Target, a BrnT family toxin from Verrucomicrobiota: MDFDWEKWPNQPDCSLNQREVEESFEDPFSVRLFPDAPQFTANARFFNLGRTAGGSGIFSVYRANGKQIQVICARPFVVEEDFFYERQQEKTLTQGGAG

Starting design, an 82-residue minibinder: EEEFSEEEIKEIIKELRNYDKKNLIKVVIKFLKKFDKKLQKFAVRRIEDIFKFFEGDDDEDETIDKEEMISSFFNIFRYVIN

A model of the two together, with the target as the first chain:
Amino acid sequence: MDFDWEKWPNQPDCSLNQREVEESFEDPFSVRLFPDAPQFTANARFFNLGRTAGGSGIFSVYRANGKQIQVICARPFVVEEDFFYERQQEKTLTQGGAG
Amino acid sequence: EEEFSEEEIKEIIKELRNYDKKNLIKVVIKFLKKFDKKLQKFAVRRIEDIFKFFEGDDDEDETIDKEEMISSFFNIFRYVIN
């Protein structure tokens, strides 16, 4: 997965590590919420709910252009996002998400 | 097997096109009241995020932004409901 961080380092108070955000997108149980229409798959805004290798949940808003992911905003999960993520993870495991 | 009715879909699209976040939340919560309260809160946050991040400039092509908002709403809620 390839990321475009060129604009992100200009945020002076961003406490999240870029690697942690990248890990959250590489999470095999990540939930990506995107438009359900083909005409919006390029340059559309998406939500990602994923966990880092250390288990920390990160909610991200991002755009994808077919080559790179540009993260617009990223923050830790709130409680209902943890709940939703775990609910979706359970569904993936019970639906034969063997890997 | 839980889905919005055709009447609910029509009203949701209307509220999205009118940028009426409060009415959209009312419609959605009425439908979701049978679900876990944490799912209801999750849904409200996603509606707020749709209006915060997917809304374009007022003078740009509003039709494109509205279609993106509408598509994103229904895609997100397929995950919430199912």

The site spanned target strands bearing Leu33, Phe47, Leu49 and Phe59, a helix bearing Glu80, Glu81, Phe83 and Phe84, and loop residues including Phe34, Pro35, Asp36, Phe40 and Arg45. Binder helix 3 lay across the strands and helix, while helix 4 met the loops and adjoining hydrophobic residues.

All structures and binding outcomes described here were computational predictions, not experimental measurements. Each design was made from, and compared with, the best so far, termed the reference.

## Design 1

With K21I and D49A, the binder ranked far lower. Its Lys21, in helix 2, had no lasting target contact, whereas Asp49, in helix 3, lay against target Phe47 and Phe59. Lost packing is a plausible cause, but no reliable complex was obtained and the edits were not separated.

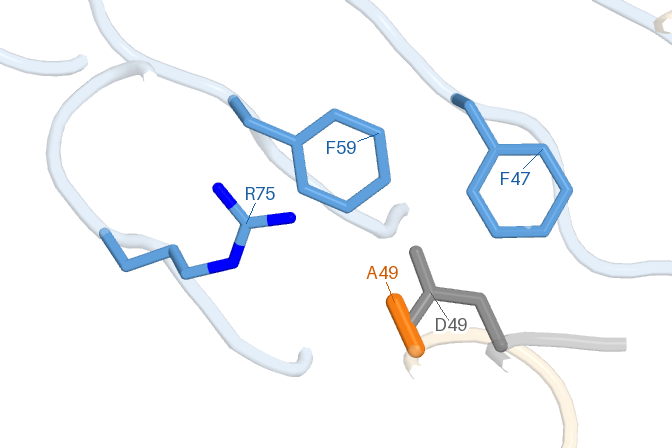
D49A beside target Phe47, Phe59 and Arg75, with the old side chain gray, the new one orange and target residues blue. Each close-up shows one of several predicted models, with close polar atoms joined by dashes; only those that persist from model to model count as bonds in the text.

## Design 2

D65K and N75G, both in helix 4, gave a better predicted binder. Binder position 65 made no persistent contact before or after. Binder Asn75 had hydrogen-bonded to the target Phe34 backbone and rested on Phe34, Pro35 and Asp36; glycine only grazed this loop.

Elsewhere, binder Phe42 reached target Leu33, binder Phe53 reached target Ile72, and binder Asp57 gained a salt bridge to target Arg45. Removing a side chain may have let the binder settle differently, although neither edit was tested alone. Both were carried forward in the new reference.

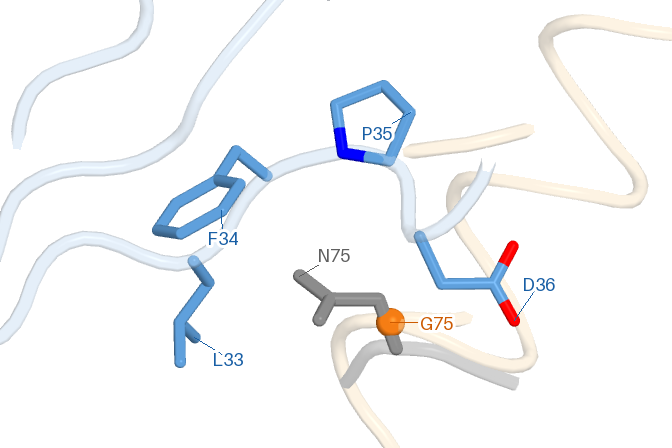
N75G beside target Phe34, Pro35 and Asp36.

## Design 3

G75I with Y79F was strongly disfavored by the calculation. In helix 4, Tyr79 had touched target Leu33 and bonded through its backbone to target Arg87, both of which phenylalanine could in principle do. A branched isoleucine at 75 may have crowded the target loop, but the binder's placement was uncertain.

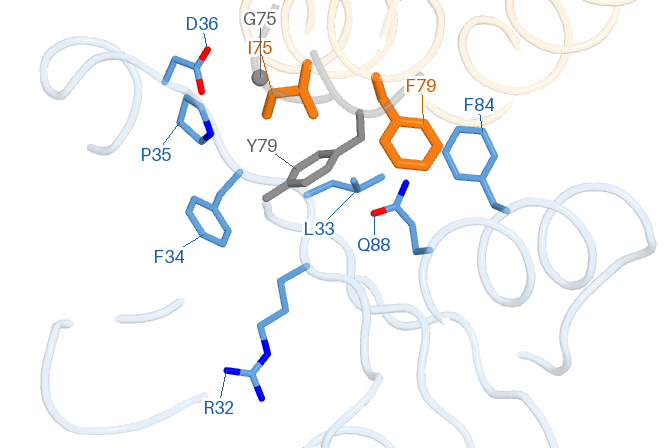
Y79F and G75I near target Leu33, Phe34, Asp36 and Phe84.

## Design 4

The F53E, S71V design was predicted to bind far worse and had no dependable pose. Phe53, in helix 3, had covered target Val61, Ile72 and Cys73, a nonpolar patch ill suited to glutamate. Ser71, in helix 4, had hydrogen-bonded to target Asp36 and Ala37, and valine lacks its hydroxyl. Either loss could have mattered.

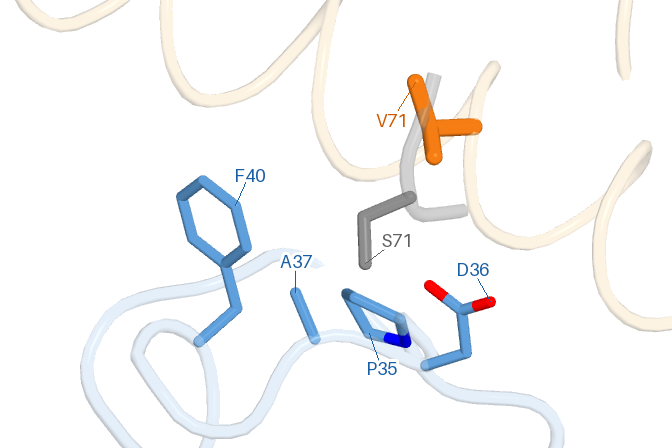
S71V, overlaid on the reference pose, near target Pro35, Asp36, Ala37 and Phe40.

## Design 5

Combining F53G and D57H produced a much poorer predicted binder. Glycine removed the ring from the same nonpolar patch, and histidine removed the charge with which binder loop residue Asp57 had paired with target Arg45 and Arg63. The new contacts could not be assigned reliably.

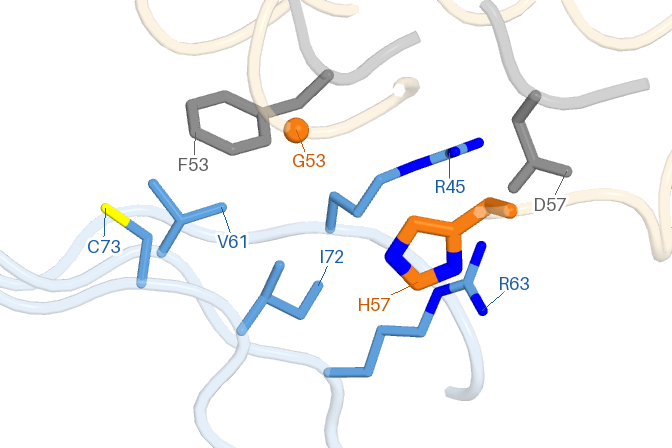
F53G and D57H, overlaid on the reference pose, near target Arg45, Val61, Arg63 and Cys73.

## Design 6

K38L with E68R ranked far lower. In helix 3, Leu38 retained the lysine's contact with target Phe83 but not Val79. In helix 4, Glu68 had touched target Phe40 and Ala44 and held target Arg45 by a salt bridge and a hydrogen bond to its backbone. Arg68 made no stable contact, and binder Phe42, Asp49 and Phe53 each lost some packing. The result could not be assigned to one edit.

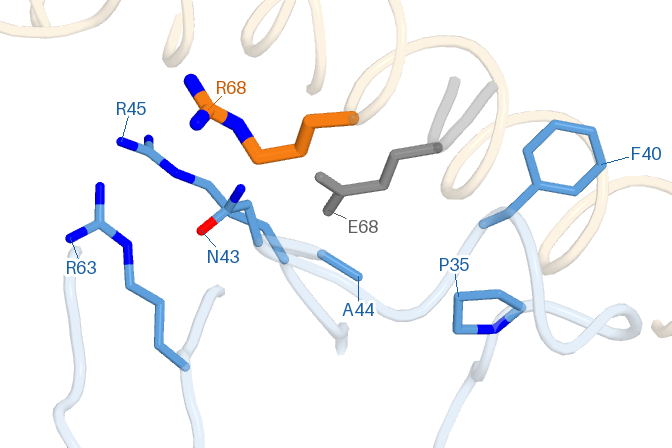
E68R near target Phe40, Ala44 and Arg45.

## Design 7

I50L and E68D were strongly disfavored. Leu50, in helix 3, packed against target Phe47, which isoleucine had only brushed. The shorter Asp68 bonded to the target Ala44 backbone but no longer engaged target Arg45. Binder Asp57 also lost its bridge to that arginine, and binder Ser71 its bond to the target Asp36 backbone. These polar losses may have outweighed the added packing.

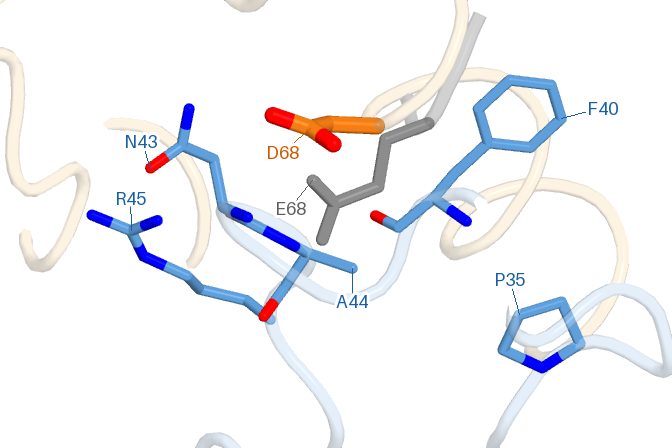
E68D near target Phe40, Ala44 and Arg45.

## Design 8

After F42S and R78Q, predicted binding was much worse, and the complex was poorly defined. Phe42, in helix 3, had nestled among target Leu33, Leu49, Glu80, Glu81 and Phe84, whereas Arg78, in helix 4, only skimmed target Phe34 and Asp36. Replacing the ring with a small polar serine was probably the greater cost.

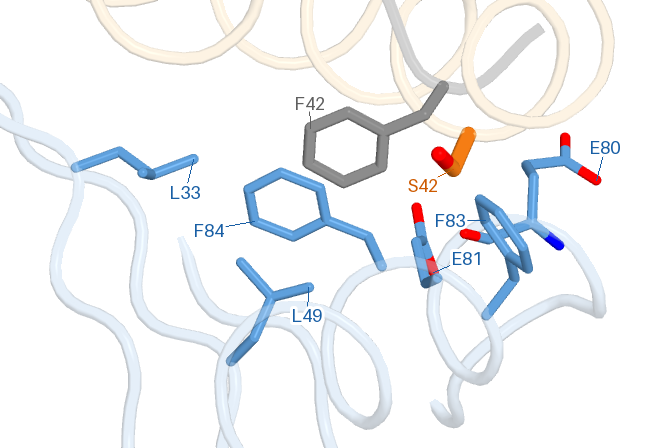
F42S, overlaid on the reference pose, among target Leu33, Leu49, Glu81 and Phe84.

## Design 9

R45I together with F53E ranked far below the reference. Binder Arg45, in helix 3, had touched target Val78 and formed a salt bridge with Glu80, while lying near the like-charged target Arg75. Isoleucine would remove both attraction and repulsion, and Glu53 again put charge in place of a packed ring. No trustworthy pose emerged to distinguish these effects.

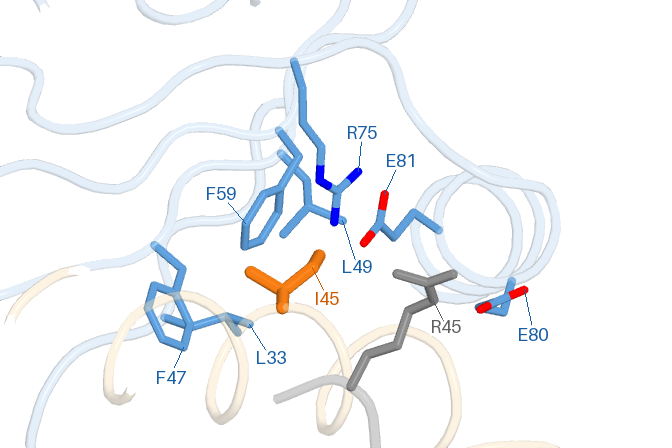
Binder edit R45I, overlaid on the reference pose, near target Arg75, Glu80 and Glu81.

## Design 10

F74M and R78E, in helix 4, made a poorer predicted binder. Met74 grazed target Asp36 as phenylalanine had, and Glu78 lost the arginine's marginal contacts. These small changes explain little, although glutamate near target Asp36 could be electrostatically unfavorable.

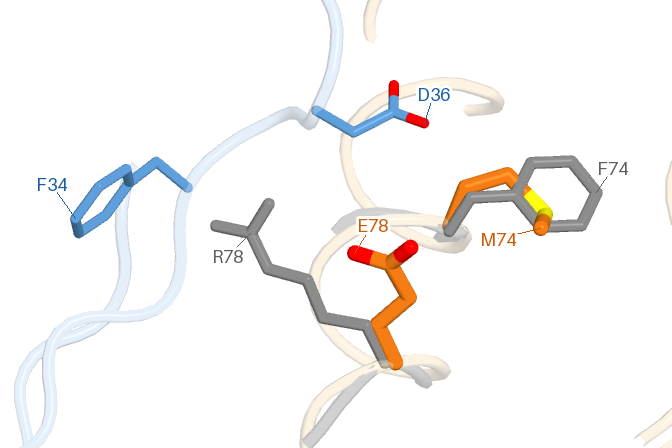
F74M and R78E near target Phe34 and Asp36.

## Design 11

The pair F54M and D57Q was heavily disfavored, leaving the binding geometry unresolved. Phe54, in helix 3, had lain against target Arg45, which binder Asp57 also engaged. A ring and a carboxylate both suit an arginine partner, and methionine and neutral glutamine may have been poor substitutes.

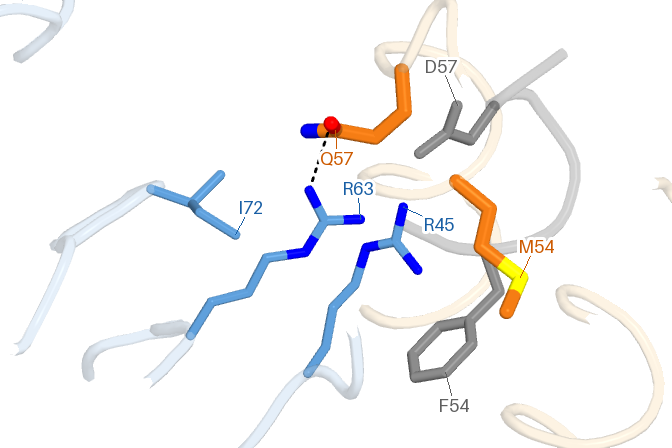
D57Q and F54M near target Arg45 and Arg63.

## Design 12

With I50T and F54Y, the design was predicted to bind far worse. Both edits added hydroxyls to helix 3 where nonpolar side chains had faced target Phe47 and Arg45. Burying these groups may have been costly, but the model was too uncertain to show this.

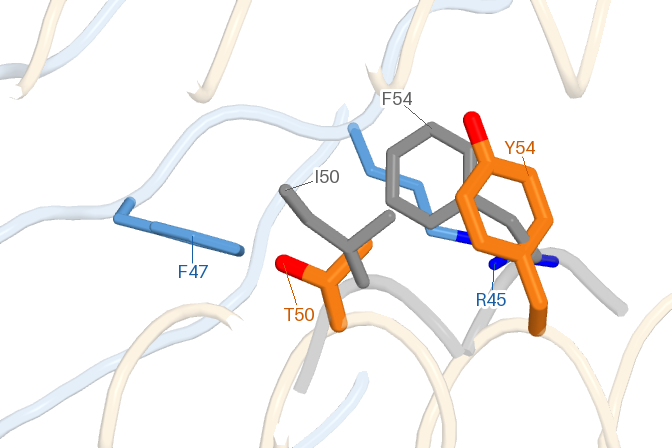
F54Y and I50T near target Arg45 and Phe47.

## Design 13

F54N plus E60D ranked much lower and could not be placed with confidence. Asparagine removed the ring beside target Arg45. Binder loop residue Glu60 had formed salt bridges with target Arg45 and Arg63; aspartate kept the charge but perhaps lacked the reach.

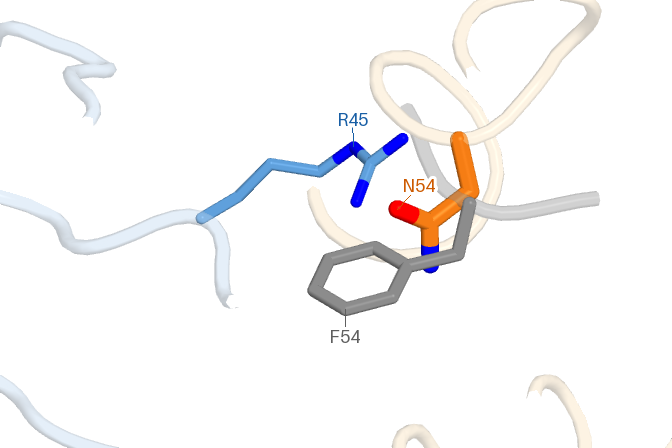
F54N beside target Arg45.

## Design 14

D49A and F74Y yielded a far poorer predicted binder, without a reliable pose. Binder Phe74 had been peripheral, while Asp49 had contacted target Phe47 and Phe59. Together with Design 1, this suggested a cost to truncating Asp49, without isolating it.

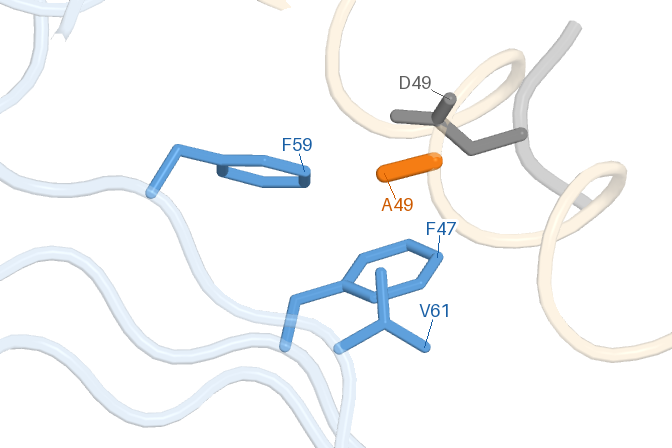
D49A, overlaid on the reference pose, near target Phe47, Phe59 and Val61.

## Design 15

Pairing K38L with F54G gave a design that the calculation sharply disfavored. Binder Lys38 had rested on target Val79 and Phe83, and binder Phe54 on target Arg45. Glycine would eliminate the latter packing and might loosen helix 3, though the resulting interface was undetermined.

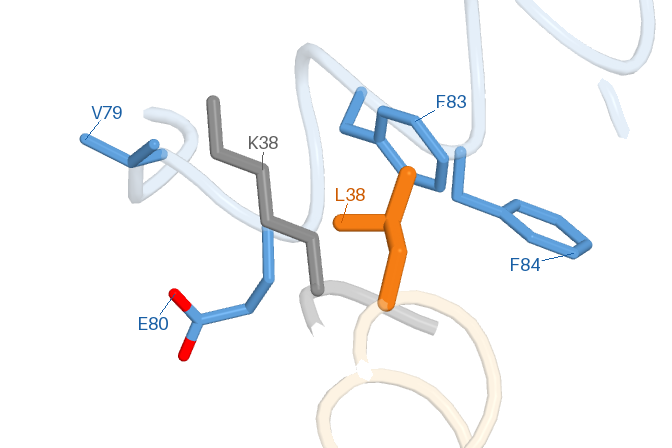
K38L, overlaid on the reference pose, near target Val79 and Phe83.

## Design 16

E68R combined with S72M ranked higher. In helix 4, Ser72 had scarcely reached target Pro35 and Arg45, whereas the longer, flexible methionine packed against target Leu33, Phe34, Pro35 and Phe47. Arg68 kept contact with target Phe40 but gave up the glutamate's bonds to target Arg45. Binder Phe53 gained packing on that arginine, while some contacts elsewhere were lost.

Because E68R also appeared in the disfavored Design 6, filling the hydrophobic patch with Met72 is the likelier explanation, though S72M was never tested alone. This design became the reference, with both edits retained.

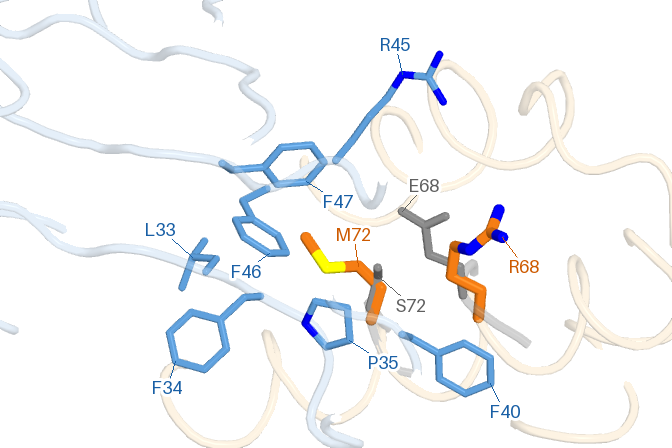
E68R and S72M near target Leu33, Pro35, Phe40 and Phe47.

## Design 17

The R46Y, M72W design was predicted to bind much worse. Arg46, in helix 3, had lain on target Phe47 and Phe59 and formed a salt bridge with Glu81; tyrosine touched target Leu33 and Phe47 but lost the bridge. Trp72 extended the methionine's contacts to target Arg45 and Phe46, yet binder Lys38, Phe53 and Ser71 each lost packing. The missing charge, displacement by the bulky indole, or both may have been responsible.

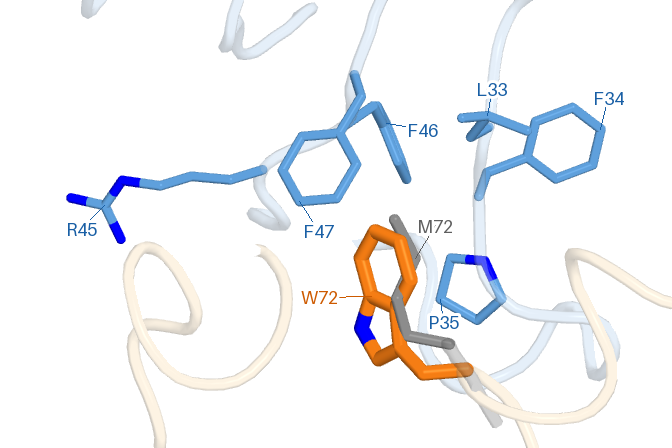
M72W among target Leu33, Pro35, Arg45, Phe46 and Phe47.

## Final design and target preferences

Design 16, carrying D65K, E68R, S72M and N75G, was the best overall. It ranked far above the starting design, and its interface was predicted with confidence.

Final sequence: EEEFSEEEIKEIIKELRNYDKKNLIKVVIKFLKKFDKKLQKFAVRRIEDIFKFFEGDDDEDETIKKERMISMFFGIFRYVIN

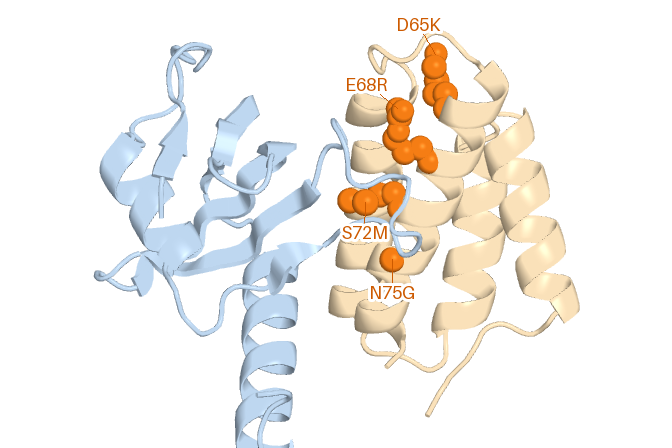
The final complex, with the target pale blue, the binder pale orange and side chains differing from the start as orange spheres.

The predictions favored aromatic packing from binder helix 3: Phe42 against target Leu49 and Phe84, Phe53 against target Val61 and Cys73, and Phe54 against target Arg45 and Phe47. Charged binder residues surrounded these rings, with Arg45 and Arg46 paired to target Glu80 and Glu81, Asp57 paired to target Arg45, and Asp49 lying on target Phe47 and Phe59. On helix 4, the favored combination was a hydrogen-bonding serine at 71, a flexible hydrophobic side chain at 72 and glycine at 75, with Ile76 and Tyr79 covering target Leu33. The salt bridge from binder position 68 was dispensable alongside Met72.

Because all edits came in pairs, these preferences remain inferences. The predictions argued against shrinking the helix 3 phenylalanines or making them polar, removing the charges at binder positions 45, 46 and 57, and placing branched or very bulky side chains at 71, 72 or 75.